# Substitution analysis of a minibinder against a DUF3263 domain-containing protein

The target was a DUF3263 domain-containing protein from Actinomycetes.

Target sequence: MSSASSAEAVTRDEVADAPSDAGELTEQEQQILALERQWWKYAGAKDQAISDQLGISAVSYYQLLNRLIDSEAALAHDPMLVKRLRRQRDARQRARASRR

Starting binder sequence: NEEDERELRRARRLFEEVLRKARRAARRTRRRSRGASARTRRRRLSRVVQYYIDFLYLIFDTHYGTMESPRVKARLRAAVEEAFRQAEALAR

Here is the predicted structure of the unmutated complex.
Amino acid sequence: MSSASSAEAVTRDEVADAPSDAGELTEQEQQILALERQWWKYAGAKDQAISDQLGISAVSYYQLLNRLIDSEAALAHDPMLVKRLRRQRDARQRARASRR
Amino acid sequence: NEEDERELRRARRLFEEVLRKARRAARRTRRRSRGASARTRRRRLSRVVQYYIDFLYLIFDTHYGTMESPRVKARLRAAVEEAFRQAEALAR
Repeated sequence: MSSASSAEAVTRDEVADAPSDAGELTEQEQQILALERQWWKYAGAKDQAISDQLGISAVSYYQLLNRLIDSEAALAHDPMLVKRLRRQRDARQRARASRR
Repeated sequence: NEEDERELRRARRLFEEVLRKARRAARRTRRRSRGASARTRRRRLSRVVQYYIDFLYLIFDTHYGTMESPRVKARLRAAVEEAFRQAEALAR
């Protein structure tokens, strides 16, 4: 049984060489993308849905999402969503870099 | 409005939790970089910090987009900017 906690610990320290996702999205990863597609009136409602549907904390969700944005499988699964998330992230990174 | 204030408090708690994770990661990176050049250690720390800045942004975007009150939205932005500064300091 591959331990998700072992992979998380390694990834937290080794962000530069995170393994590429060469395969399929897990059911959890698909659910994360589905939740990102939905409109949420309140972030608290989104946090509740994350807990109810995925059984994880909000912080764990965003940690997984942060990694998933760079996934090729995620891009293939929902290209419009992933391209939008990447553009938003890249724009923020550029803004911070220009501030230096 | 009261809902926006509740969302602001929630986001602040999440920022704090992410910063705690970032501090632990920076300490681990410094330990693992003992014996590396100062340039290499700084580069590794900067990559870790960038990961947590992106993490903070995801939380910010979720909460900012749902808020109605301009005053509360400005306070959320100020909070995440402070969190960015604290995270960036970890690479110095």

All structures and binding changes described here were predicted by a computational model, not observed experimentally.

(1) The p.Tyr51Val/p.Ile59Met variant was compared with the starting design, and its predicted binding was judged about equivalent. Binder Tyr51 had packed against target Val15 and made a backbone hydrogen bond to target Asn66, whereas valine only grazed Asn66. Binder Met59 lay against target Tyr62, as isoleucine had. The binder shifted, bringing its Leu14 and Val18 onto target Val59 and drawing its Thr66 away from target Lys41 and Tyr42, so gains may have offset losses. The starting design remained the current lead.

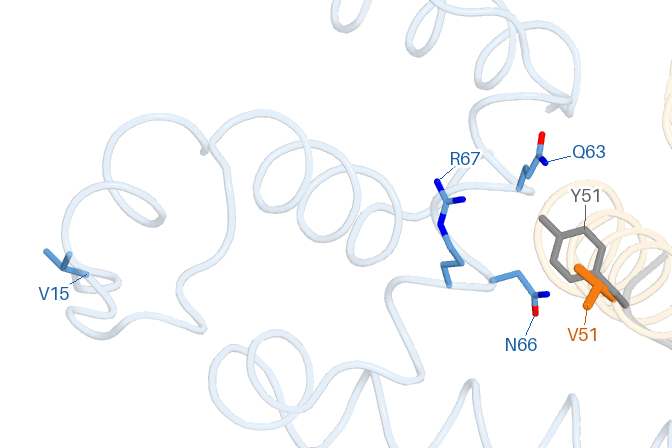
Binder substitution p.Tyr51Val, with the old side chain in gray, the new one in orange, and target Val15, Gln63, Asn66 and Arg67 in blue. Only one of the repeated predictions is pictured each time, with dashes for its possible hydrogen bonds; the text follows the consensus of the predictions, so the two can differ.

(2) The p.Tyr52Lys variant was expected to bind more weakly than the current lead. Binder Tyr52 had no stable target contact, and lysine only brushed target Gln63. The binder nevertheless moved, gaining some contacts but losing its Tyr51 backbone hydrogen bond to target Asn66 and its Asp54 packing against target Arg89. Tyr52 may therefore help position the binder indirectly, and it was kept.

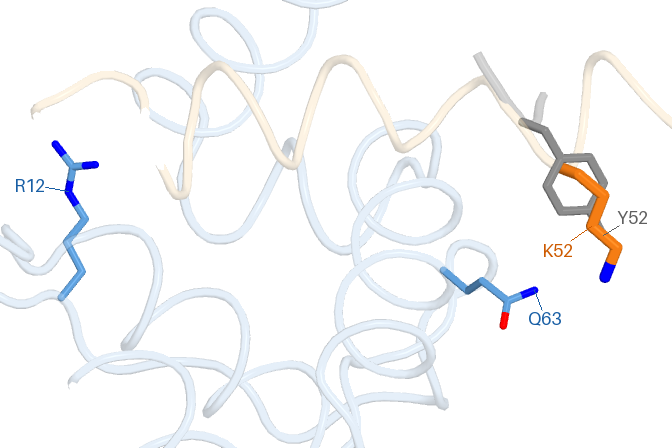
Binder substitution p.Tyr52Lys, with target Arg12 and Gln63.

(3) With the current lead as the baseline, p.Glu7Gln left computed affinity essentially unchanged. Glu7, in the binder's first helix, had hydrogen-bonded to the backbone of target Ala43 and Gly44, while glutamine made only marginal contact there. Those bonds appeared dispensable, at least with a similar polar side chain in place. The substitution was not adopted.

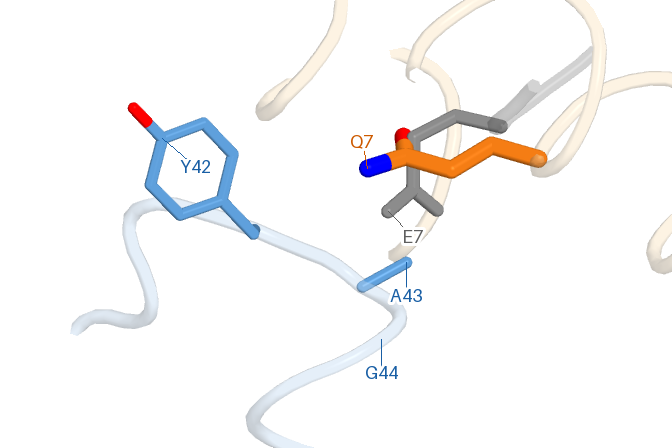
Binder substitution p.Glu7Gln, with target Tyr42, Ala43 and Gly44.

(4) The modelled interaction between the target and the p.Lys21Ile/p.Tyr51Asp variant suffered severely. Binder Lys21 had rested on target Val59, near the like charge of target Arg12, and binder Tyr51 had contacted target Val15 and Asn66. The variant could not be placed reliably on the target, leaving no new contacts to interpret. A carboxylate may be costly to desolvate at position 51, but neither substitution was tested alone, and both were discarded.

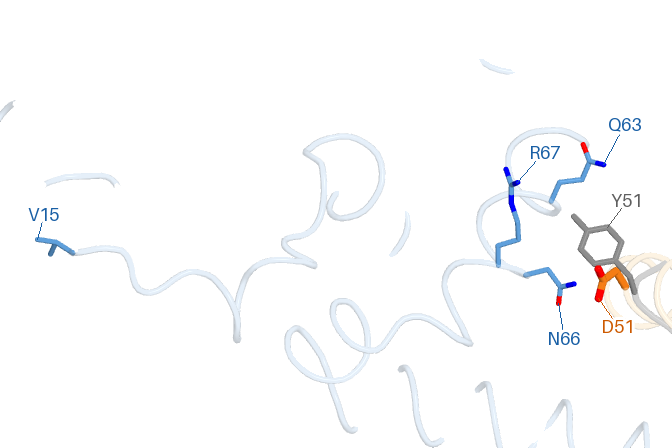
Binder substitution p.Tyr51Asp, with target Val15, Gln63, Asn66 and Arg67.

(5) Applied to the current lead, p.Ser46Glu was predicted to be beneficial for binding. Ser46, in the binder's second helix, had made no persistent contact, whereas glutamate formed salt bridges with target Arg96 and Arg100. The longer, negatively charged side chain probably helped by reaching a basic patch that serine could not. This variant became the current lead.

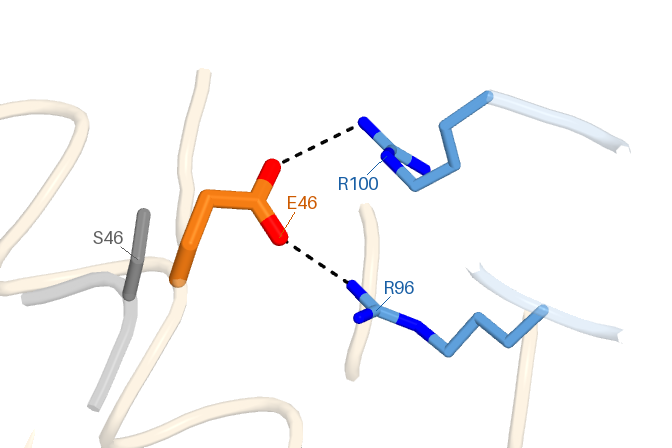
Binder substitution p.Ser46Glu, with target Arg96 and Arg100.

(6) Set against the current lead, the p.Asp61His/p.His63Ile variant bound far more weakly in the model. In the lead, binder Asp61 lightly touched target Gln88, and binder His63 packed against target Ala43. No dependable binding arrangement emerged for the variant, so the loss could not be traced to a particular contact or substitution. Neither was carried forward.

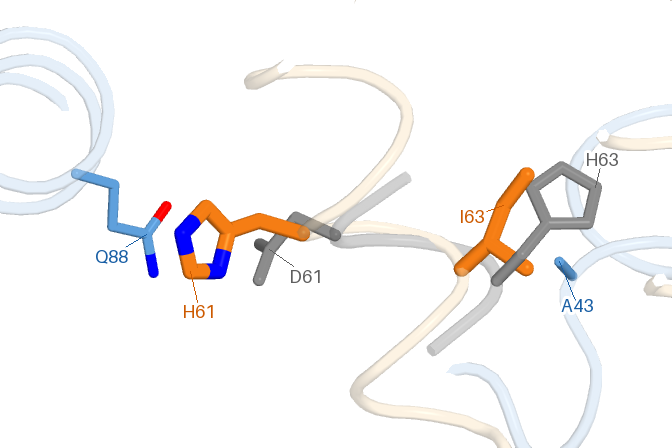
Binder substitutions p.Asp61His and p.His63Ile, with target Ala43 and Gln88.

(7) The p.Glu17Leu variant was assessed against the current lead, and its predicted binding was comparable. Both glutamate and leucine at this first-helix position packed against target Val59. The more hydrophobic side chain found no additional partner, and binder Glu17 stayed.

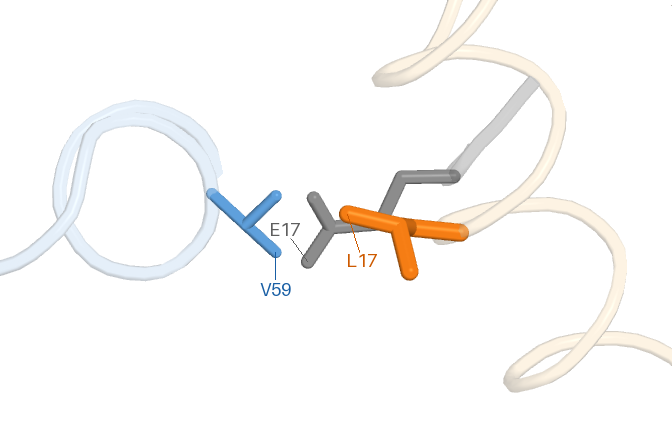
Binder substitution p.Glu17Leu, with target Val59.

(8) The p.Ile53Lys variant was expected to show weaker binding than the current lead. Binder Ile53 had packed against target Arg96, but lysine held no lasting contact. Isoleucine can lie along the hydrocarbon portion of an arginine, whereas a positive charge was probably unwelcome in this basic region. Contacts also rearranged elsewhere, including loss of the hydrogen bond from binder Thr62 to target Tyr62. Ile53 was retained.

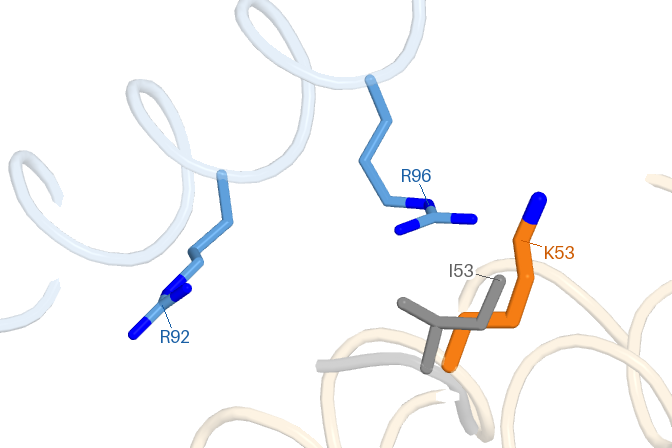
Binder substitution p.Ile53Lys, with target Arg92 and Arg96.

(9) Relative to the current lead, p.Thr29Lys kept predicted affinity near baseline. Neither side chain at this position in the binder's first helix engaged the target consistently, which fitted the neutral result. The lead was unchanged.

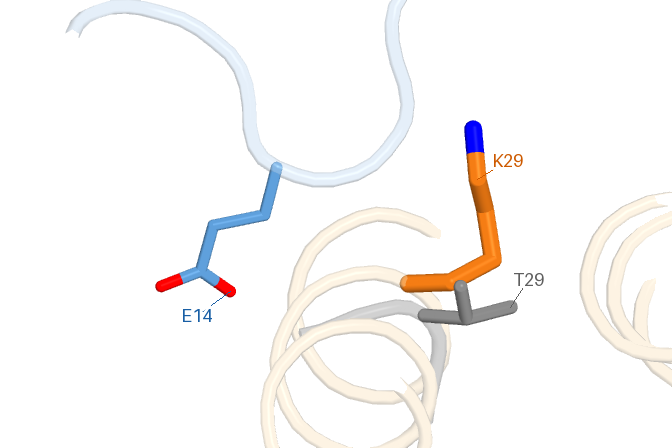
Binder substitution p.Thr29Lys, with target Glu14.

(10) With p.Glu3Gln and p.Tyr51Phe together, the computed interaction with the target benefited. Binder residue 3 packed against target Tyr42 both before and after. In the lead, binder Tyr51 offered only its backbone hydrogen bond to target Asn66; phenylalanine kept that bond and packed against target Gln63, Asn66 and Arg67. Removing the hydroxyl may have let the ring settle against these side chains, although a contribution from Gln3 could not be excluded. Both substitutions entered the current lead.

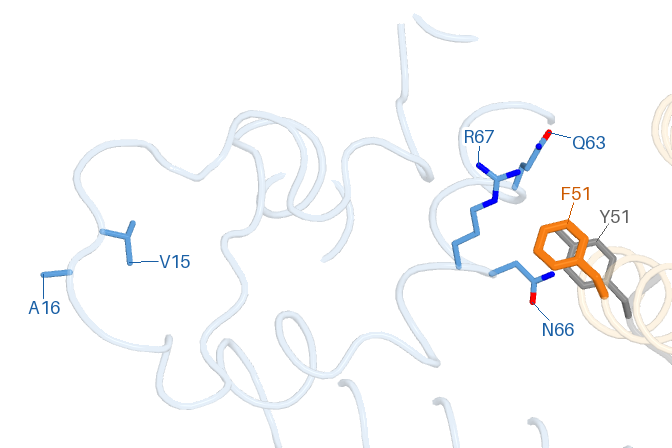
Binder substitution p.Tyr51Phe, with target Val15, Ala16, Gln63, Asn66 and Arg67.

(11) The combination of p.Asp61Trp, p.Thr66Val and p.Phe84Tyr was predicted to be highly detrimental to binding. Binder Asp61 had no stable contact in this lead, while tryptophan packed against target Gln88. Binder Val66 preserved threonine's packing with target Lys41 and Tyr42, but Tyr84, in the binder's third helix, largely lost phenylalanine's contact with target Arg96. The binder also shifted, possibly to accommodate the bulky tryptophan, though no single cause was isolated. The variant was dropped.

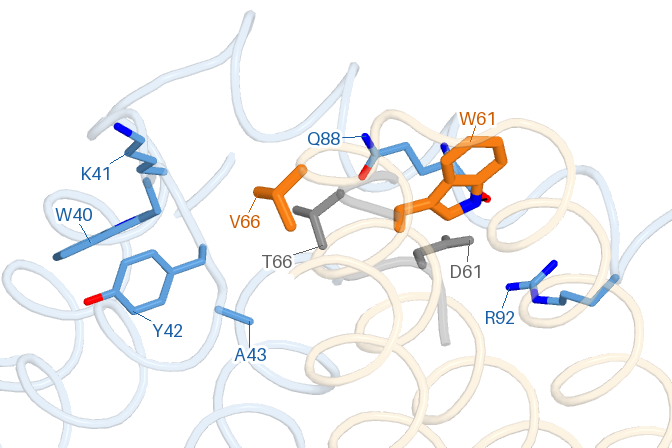
Binder substitutions p.Thr66Val and p.Asp61Trp, with target Trp40, Lys41, Tyr42, Ala43, Gln88 and Arg92.

(12) In a comparison of the p.Glu7Leu/p.Glu88Asp variant with the current lead, the variant was modelled to bind much more weakly. Binder Glu7 had packed against target Tyr42 and Ala43 and hydrogen-bonded to the backbone of Ala43 and Gly44; leucine scarcely reached Ala43. Binder Arg10 also lost its packing with target Gly44, whereas binder Asp88 maintained the salt bridge to target Arg96. Since glutamine had been tolerated at position 7, a nonpolar group beside the target backbone seemed a likelier problem than the missing bonds alone, but Asp88 may also have contributed. Neither substitution was kept.

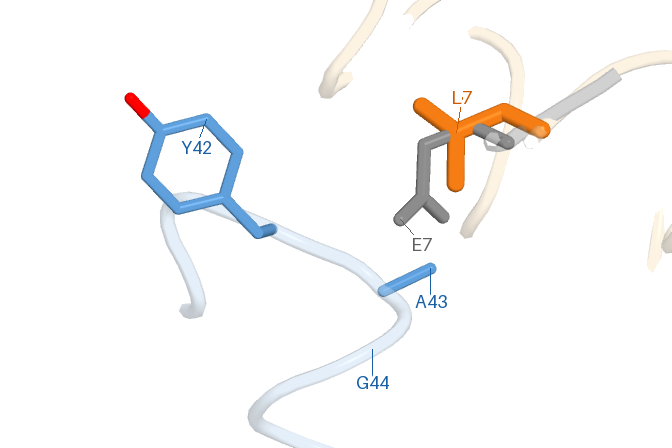
Binder substitution p.Glu7Leu, with target Tyr42, Ala43 and Gly44.

(13) The p.Leu14Ile/p.Phe51Gly variant was evaluated against the current lead, and its predicted binding was judged far worse. Binder residue 14 remained in glancing contact with target Asp47, Ala58 and Val59. Binder Gly51 lost the ring's packing against target Gln63, Asn66 and Arg67, along with the backbone hydrogen bond, and the binder moved. Valine had been tolerated here in an earlier background, so glycine's tendency to destabilize helices may have compounded the lost packing. The two substitutions were not separated, and both were rejected.

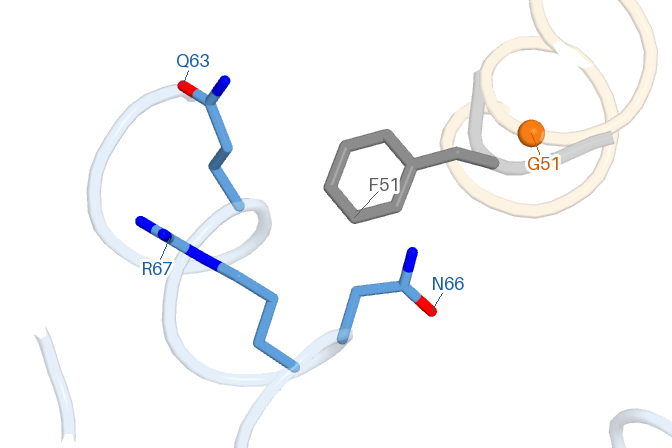
Binder substitution p.Phe51Gly, with target Gln63, Asn66 and Arg67.

(14) The p.Phe55Val variant was expected to show stronger binding than the current lead. Phe55, in the binder's second helix, had contacted target Val59, Tyr62 and Gln63; valine kept the latter two and added Asn66. Binder Leu14 now packed against target Val59, and binder Leu58 against target Tyr62. The smaller side chain presumably let its hydrophobic neighbours fit more closely. This variant became the current lead.

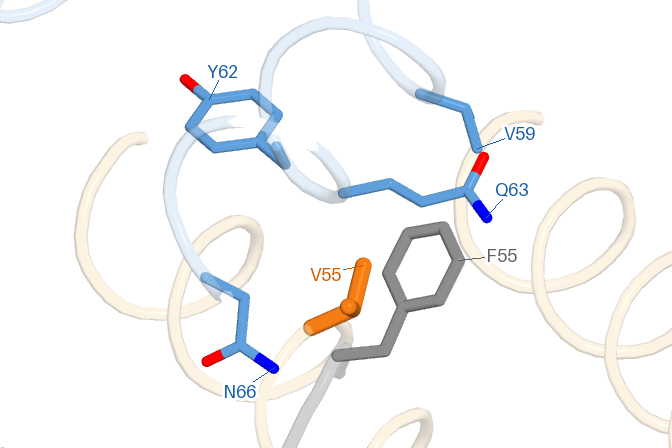
Binder substitution p.Phe55Val, with target Val59, Tyr62, Gln63 and Asn66.

(15) With the current lead as the baseline, p.Glu7Asp, p.Glu68Lys and p.Phe84Val together raised predicted affinity. Binder Asp7 retained packing with target Ala43 and a hydrogen bond to the Gly44 backbone, while binder loop residue 68 had no stable contact in either form. Binder Val84 gave up phenylalanine's contact with target Arg96. That arginine left binder Tyr57 and Glu81 and instead formed a salt bridge with binder Glu46, a hydrogen bond with Gln50 and packing with Ile53. This exchange of partners may explain the gain, and all three substitutions were carried forward.

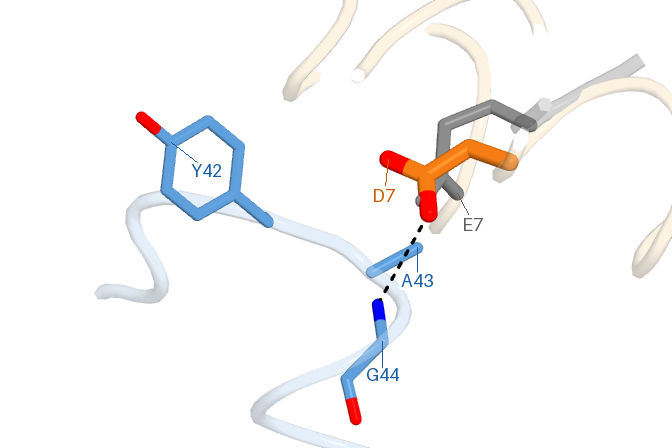
Binder substitution p.Glu7Asp, with target Tyr42, Ala43 and Gly44.

(16) The modelled interaction with the target was essentially unaffected by the reversion p.Asp7Glu. Glutamate recovered packing with target Tyr42 and a hydrogen bond to the Ala43 backbone, but binder Thr62 and Thr66 lost hydrogen bonds to target Lys46 and Ala43, respectively. The preceding gain therefore probably came from one or both of the other two substitutions. The current lead kept Asp7.

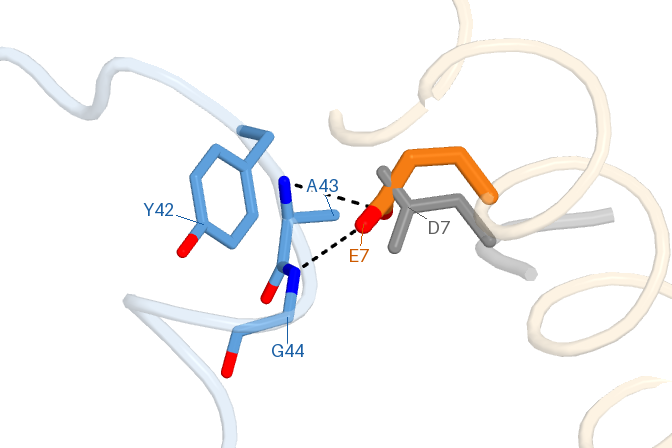
Binder substitution p.Asp7Glu, with target Tyr42, Ala43 and Gly44.

(17) Applied together, p.Leu58Glu and p.Ile59Thr were predicted to be strongly detrimental to binding. Binder Leu58 had nestled among target Tyr62, Leu65, Asn66 and Ile69, whereas glutamate contacted only Tyr62. Binder Thr59 retained little of isoleucine's packing against that tyrosine. Charged and polar side chains were probably a poor match for this largely hydrophobic patch, although their separate effects were unresolved. The variant was set aside.

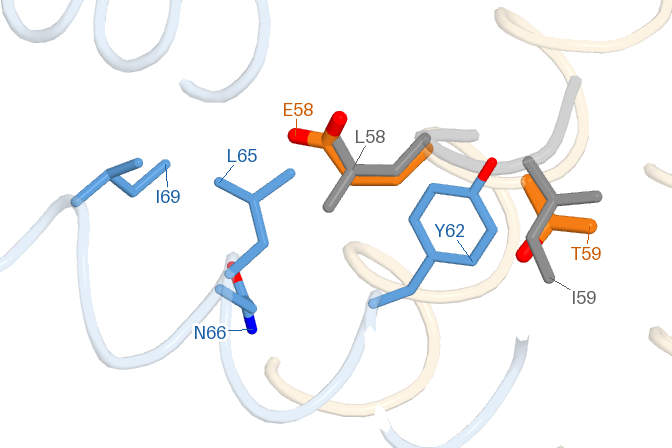
Binder substitutions p.Leu58Glu and p.Ile59Thr, with target Tyr62, Leu65, Asn66 and Ile69.

Variant 15 ranked highest overall, with a confidently modelled interface and far better predicted binding than the starting design. It carried p.Glu3Gln, p.Glu7Asp, p.Ser46Glu, p.Tyr51Phe, p.Phe55Val, p.Glu68Lys and p.Phe84Val.

Final binder sequence: NEQDERDLRRARRLFEEVLRKARRAARRTRRRSRGASARTRRRRLERVVQFYIDVLYLIFDTHYGTMKSPRVKARLRAAVEEAVRQAEALAR

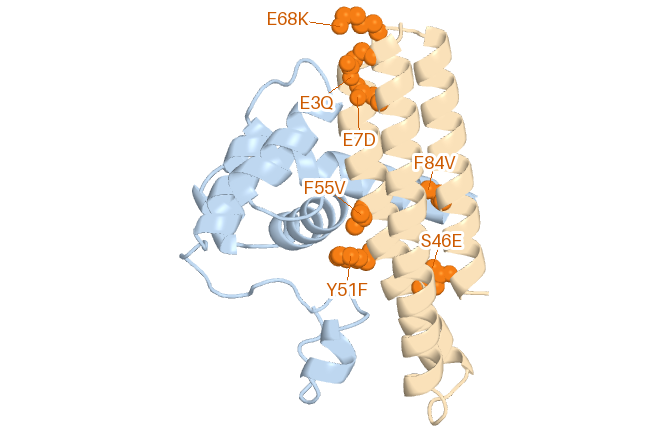
The final complex, with the target in pale blue, the binder in pale orange, and side chains that differ from the starting design as orange spheres.

The predictions favored an interface carried mainly by the binder's second helix, with hydrophobic side chains facing the target surface from Tyr62 to Ile69. The preferred set was phenylalanine at binder position 51, a compact valine at 55, leucine at 58 and a nonpolar residue such as isoleucine at 59. Around target Arg96, they favored an acidic side chain at binder position 46 and an aliphatic one at 53, accompanied by a salt bridge from binder Glu88. Beside target Ala43 and Gly44, binder position 7 accepted aspartate, glutamate or glutamine.

The predictions disfavored lysine at binder positions 52 and 53. On the less direct evidence of combined substitutions, they also argued against aspartate or glycine at 51, leucine at 7, bulky rings at 61, and charged or polar side chains at 58 and 59.